Editing a minibinder against peroxynitrite isomerase

Target, peroxynitrite isomerase from Actinomycetota: MAALHADVAGLAPLLGVWSGRGSGEYPTIEPFGYTEQISFAHVGKPFLAYRQTTTADDGRPLHAETGFLRVPSPGRAEWVLAHPNGLTEIEEGTLAVSGSVIELELSSTAVGRTTSAKVVTALSRSLRVAGDELTYTLRMAAVGQPMQHHLAATLHKTAEG

Starting binder: GEEERARLLFAAQRLERFLENILVFLQENGIDMEEAIELTPELLRAVNRYMKDEFGYDSPPIQ

Predicted complex (target, then binder):
Amino acid sequence: MAALHADVAGLAPLLGVWSGRGSGEYPTIEPFGYTEQISFAHVGKPFLAYRQTTTADDGRPLHAETGFLRVPSPGRAEWVLAHPNGLTEIEEGTLAVSGSVIELELSSTAVGRTTSAKVVTALSRSLRVAGDELTYTLRMAAVGQPMQHHLAATLHKTAEG
Amino acid sequence: GEEERARLLFAAQRLERFLENILVFLQENGIDMEEAIELTPELLRAVNRYMKDEFGYDSPPIQ
């Protein structure tokens, strides 16, 4: 097992598998709940590999996403993401590390879309890890709606990285 | 049967996209059509509910 790269050492508390529950809402859909699993892993390079899946309350698969989280300089983070619904997302912003507490505050600098994908023009993400708890919120501007809240979740670590 | 249900879901998905395109069009062109901006999201919620209730189909923007 490779040693965690120094550039991402502050992200060590993210490593592992996280599971929990989230909720979604938006003006164009009915509110919904979901179960989520997230993992962060590394291979000793200056990035973490991110994987995510969700399922509906009745067990139907919902979403997946994958990407890479980078720390290009102290206090900054970059997250490059792909979604199976035809979107790519580049998030940039701040990383604060205090002891084992991590806070990410990111806004999209680019959102790519296939021709058939829904129109998503902007996303932002807030993520916090404290102890065995990971929480996040996601805001979105999509389908002609202004930037506003879309997703929130609370997850707990179920396996170490 | 199964073929008819597949056609109904496909039609609803096309209706959903049409309504989404209305909202995108209004936003992109700065058209301040107050009633359309207010009512079209309600129609989209209804179409989304229909698809979910009748077919188990979920269609959030990114979820």

All structures and effects on binding here are computed predictions, not measurements.

Problem: Do E20D and N48S strengthen or weaken the complex?

Solution: They are predicted to weaken it greatly, leaving no reliable pose. In the binder's first helix, Glu20 forms a salt bridge with target Lys118 and rests against Val143. In the second, Asn48 hydrogen-bonds to the target's Thr28 backbone. Both replacements are shorter and may fall out of reach.

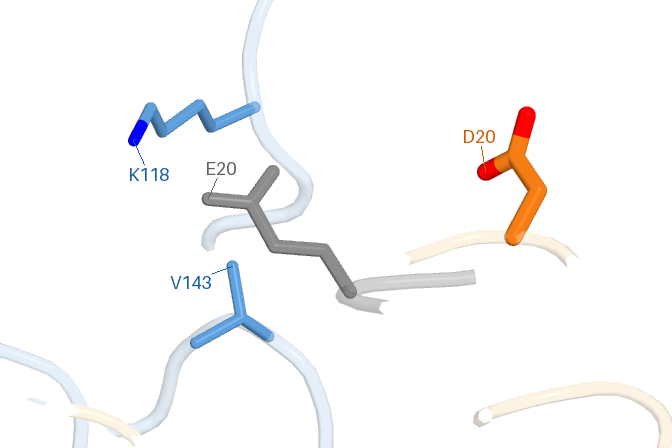
E20D laid onto the earlier pose near target Lys118 and Val143, with the old side chain gray, the new orange and target residues blue. The close-ups each come from a single predicted structure, whose polar contacts are dashed; a bond that most other predictions lack is treated as absent in the text.

Problem: Do E16D and L44I compromise binding relative to the running best?

Solution: Yes, severely, with no dependable pose predicted. First-helix Glu16 also pairs with target Lys118, while second-helix Leu44 lies against target Thr28. Aspartate keeps the charge with less reach, and isoleucine branches nearer the backbone; either could spoil the fit.

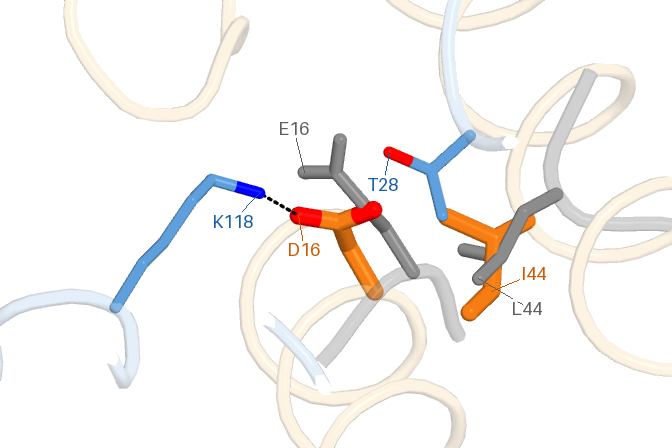
E16D and L44I with target Thr28 and Lys118.

Problem: Consider E20Y and V24T. Do they raise, lower or preserve binding?

Solution: They lower predicted binding sharply, and the binder's placement becomes uncertain. Tyrosine lacks the charge Glu20 offers target Lys118. Threonine puts a hydroxyl where first-helix Val24 meets target Val119 and Val143, probably a poor match for nonpolar neighbors.

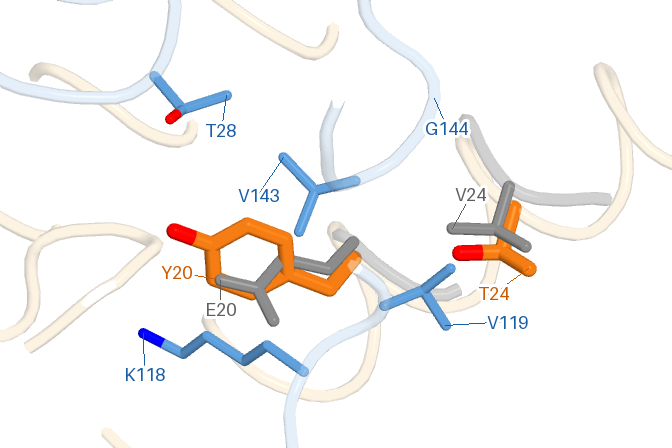
E20Y and V24T with target Thr28, Lys118, Val119, Val143 and Gly144.

Problem: Is the R17E, L44M variant worse at binding than the running best?

Solution: Yes, it is predicted to be worse, without a trustworthy pose. First-helix Arg17 donates a hydrogen bond to the target's Ser116 backbone, which glutamate cannot do. Methionine also reshapes the side chain facing target Thr28, so the cause is unresolved.

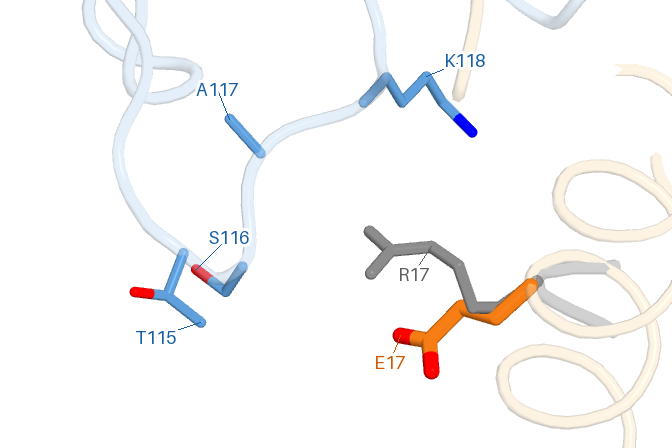
R17E with target Thr115, Ser116, Ala117 and Lys118.

Problem: Do E16D and R45H strengthen or weaken the complex?

Solution: They weaken the modelled complex greatly, and no clear pose emerges. Second-helix Arg45 lies along target Pro27, Thr28 and Ile29, hydrogen-bonding to the Pro27 backbone. Histidine may be too short for this, while Asp16 again shortens a partner of target Lys118.

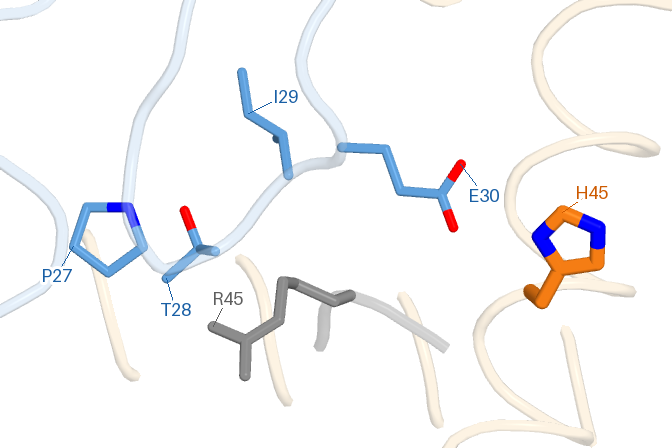
R45H laid onto the earlier pose, with target Pro27, Thr28, Ile29 and Glu30.

Problem: Do L44T and N48T compromise binding relative to the running best?

Solution: Yes, the predicted loss is large and the pose uncertain. Binder Leu44 and Asn48 both engage target Thr28, through packing and a backbone hydrogen bond respectively. Threonines are shorter and less suited to helices, which could loosen this patch.

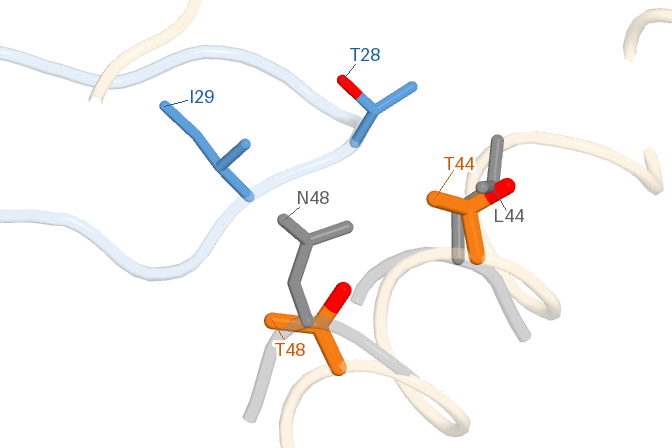
L44T and N48T with target Thr28 and Ile29.

Problem: Consider L23Y and L44K. Do they raise, lower or preserve binding?

Solution: They lower predicted binding steeply, giving no credible pose. First-helix Leu23 only grazes target Thr28 and the Val143 to Gln145 loop, but tyrosine might crowd them. Lysine brings charge into Leu44's packing site against target Thr28.

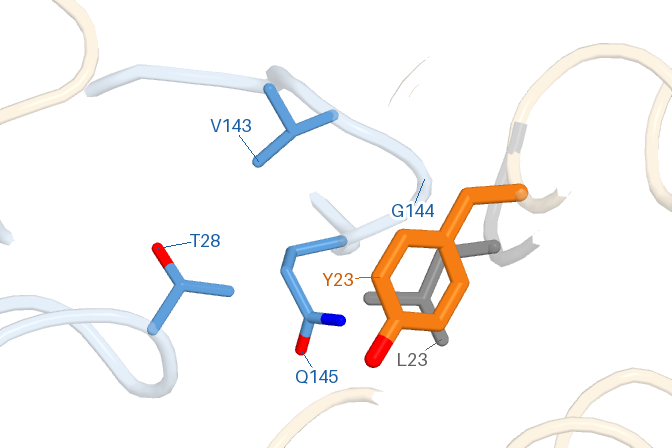
L23Y with target Thr28, Val143, Gly144 and Gln145.

Problem: Is the G56Q, D58E variant worse at binding than the running best?

Solution: Yes, far worse in the prediction, with no settled pose. In the binder's tail loop, the Gly56 backbone hydrogen-bonds to target Arg60, while Asp58 forms a salt bridge with that arginine and contacts target Leu62. Glutamine may restrict the loop, and the longer glutamate may misplace the charge.

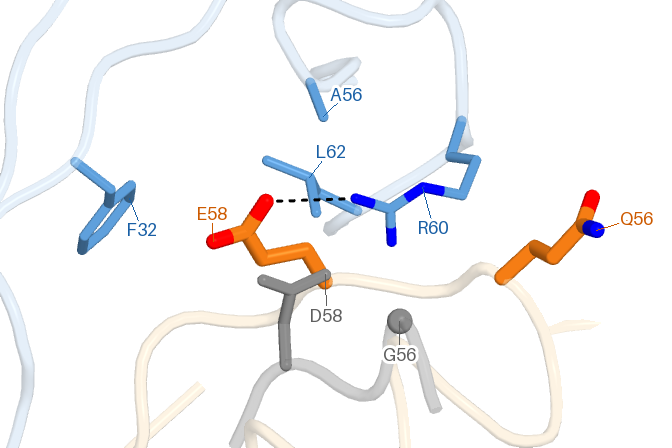
G56Q and D58E with target Phe32, Ala56, Arg60 and Leu62.

Problem: Do I22V and P41R strengthen or weaken the complex?

Solution: They are predicted to strengthen it, and both carry forward. Second-helix Arg41 keeps proline's packing against target Pro27 and adds a hydrogen bond to target Gln145. That plausibly explains the gain, although binder Asn48 loses its bond to target Thr28. First-helix position 22 has no lasting target contact either way, but could contribute indirectly.

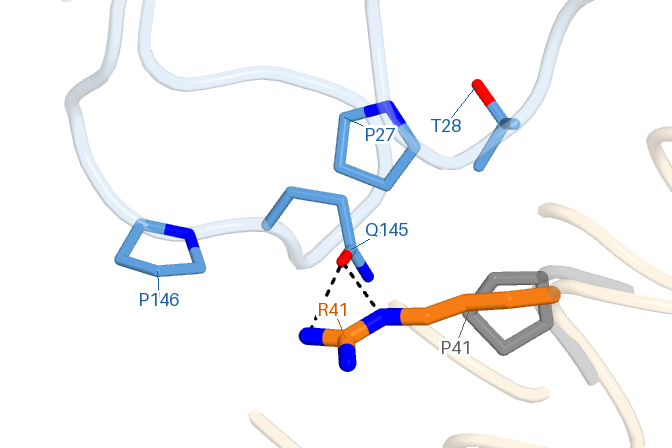
P41R with target Pro27, Thr28, Gln145 and Pro146.

Problem: Do K52L and I62L compromise binding relative to the running best?

Solution: Yes, predicted binding falls. In the tail, Ile62 nestles against target Leu87, Leu138, Met140 and His150. Leucine keeps the backbone bond to target His63 but trades Leu87 and Met140 for His83, suggesting that branching matters in this pocket. Second-helix position 52 only brushes the target before and after.

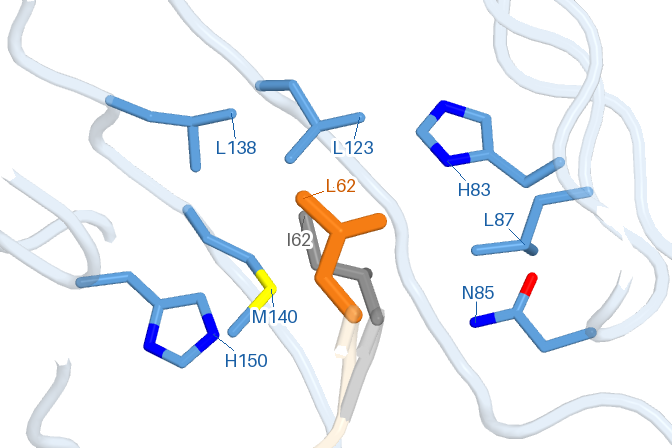
I62L with target His83, Asn85, Leu87, Leu123, Leu138, Met140 and His150.

Problem: Consider Q27D and Q63G. Do they raise, lower or preserve binding?

Solution: They raise predicted binding, and both join the running best. First-helix Asp27 contacts target Gly144 as glutamine did. Terminal Gly63 gives up a hydrogen bond to target Thr54 and packing against target His63 and Leu151. Binder Ile62 moves its backbone bond from target His63 to His150 and stops packing against the latter. A flexible end may let the tail settle, though the contacts do not clearly explain the gain.

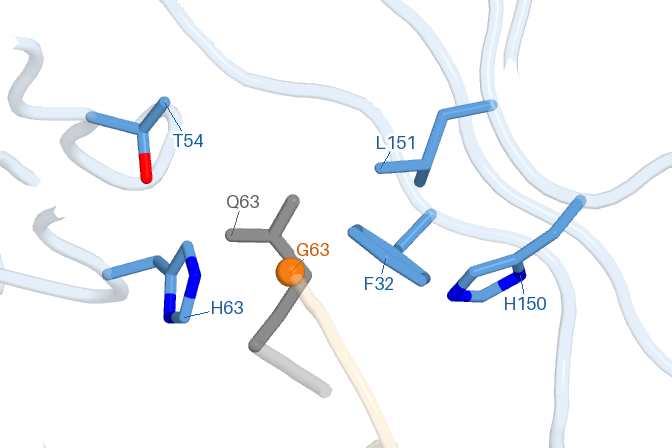
Q63G with target Phe32, Thr54, His63, His150 and Leu151.

Problem: Is the R41F, G63Q variant worse at binding than the running best?

Solution: Yes, it is predicted to be much worse, with no reliable pose. Phenylalanine cannot make Arg41's hydrogen bond to target Gln145, and glutamine adds bulk at the lightly engaged terminus. Earlier designs dock with Gln63, so suspicion leans toward the ring at 41.

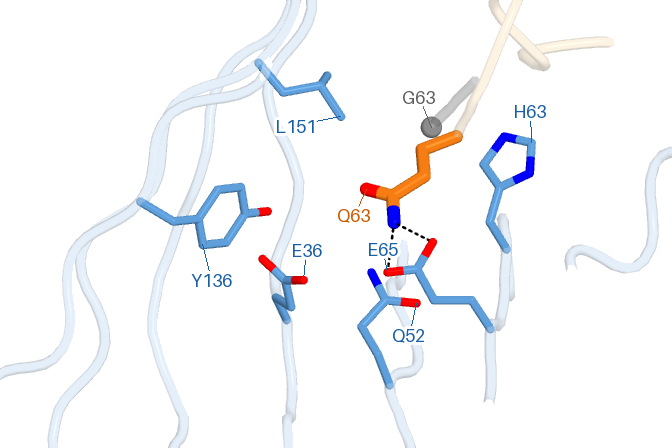
G63Q with target Glu36, Gln52, His63, Glu65, Tyr136 and Leu151.

Problem: Do V24I and N29K strengthen or weaken the complex?

Solution: They strengthen the predicted complex, and both are kept. Ile24 meets target Val119 and Val143 as valine did, and its extra carbon may fill this nonpolar patch better. First-helix position 29 has no consistent target contact before or after, and binder Gly56 loses its bond to target Arg60. Neither edit can be credited alone.

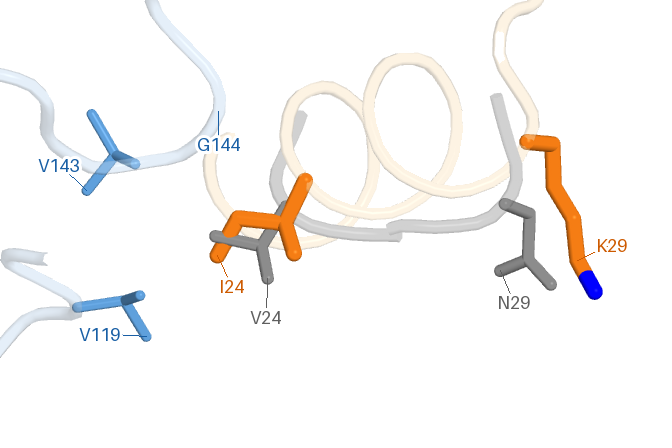
V24I and N29K with target Val119, Val143 and Gly144.

Problem: Do L39A and D58N compromise binding relative to the running best?

Solution: Yes, binding is predicted to drop. Neutral Asn58 still contacts target Leu62 but loses the salt bridge to target Arg60, a likely cost despite hydrogen bonds gained from binder Gly56 to that arginine and binder Ser59 to target Lys118. Second-helix position 39 lacks regular target contact, though alanine could loosen the binder's fold.

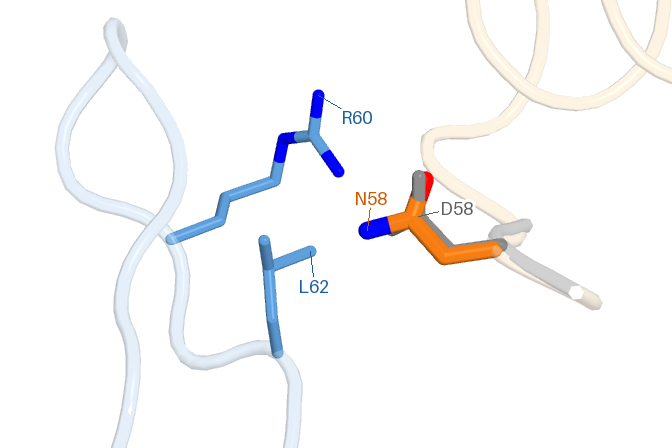
D58N with target Arg60 and Leu62.

Problem: Consider E16D and P60A. Do they raise, lower or preserve binding?

Solution: They lower computed binding greatly. Asp16 retains the salt bridge to target Lys118, so lost pairing is not the explanation. In the tail, Ala60 gives up proline's packing against target Phe32 and only skims nearby residues; it may also leave the loop less ordered.

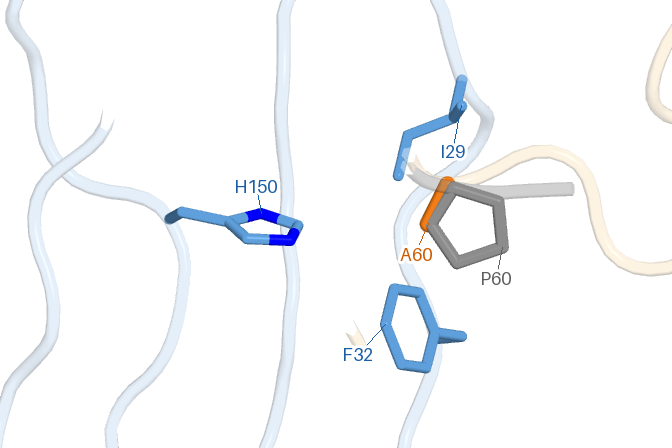
P60A with target Ile29, Phe32 and His150.

Problem: Is the E16D, D58N variant worse at binding than the running best?

Solution: Yes, far worse by prediction. Asp16 still pairs with target Lys118, but Asn58 loses the bridge to target Arg60 and merely grazes target Phe32 and Leu62. Binder Asn48 shifts its bond from the target's Glu30 backbone to Thr28, and binder Gly56 regains target Arg60. The drop exceeds that with L39A and D58N, hinting that Asp16 carries a cost its contacts do not reveal.

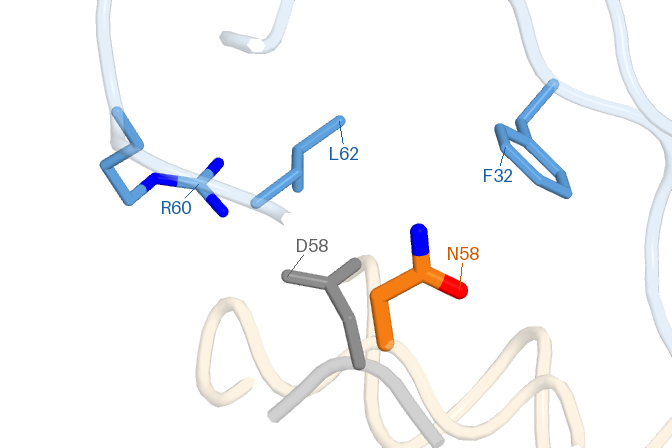
D58N with target Phe32, Arg60 and Leu62.

The best design carries I22V, V24I, Q27D, N29K, P41R and Q63G, and is predicted to bind far better than the start.

Final binder: GEEERARLLFAAQRLERFLENVLIFLDEKGIDMEEAIELTRELLRAVNRYMKDEFGYDSPPIG

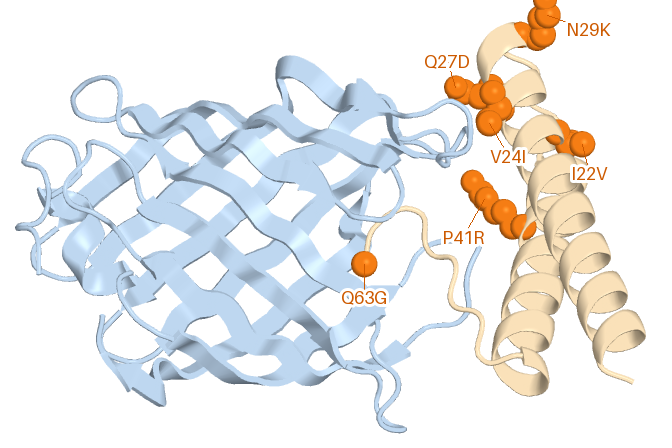
The final complex, with the target pale blue, the binder pale orange and changed side chains as orange spheres.

Since edits come in pairs, individual preferences remain inferences. On the binder's first helix, the predictions favor glutamates at 16 and 20 for target Lys118, Arg17 for the target's Ser116 backbone, and nonpolar Ile24 against target Val119 and Val143.

On the second helix, they favor Arg41 reaching target Gln145, with Leu44, Arg45 and Asn48 along the target's Pro27 to Glu30 loop and Arg49 pairing with that glutamate.

In the tail, they favor Asp58 for target Arg60, Pro60 against target Phe32, Pro61 against target Met140 and Ala142, and Ile62 among target His83, Leu87 and Met140, followed by a small Gly63.

The predictions argue against shortening the glutamates, neutralizing or lengthening Asp58, replacing Leu44 or Pro60, and placing aromatic rings at binder positions 20, 23 or 41. Even conservative swaps, such as leucine for Ile62, deserve caution.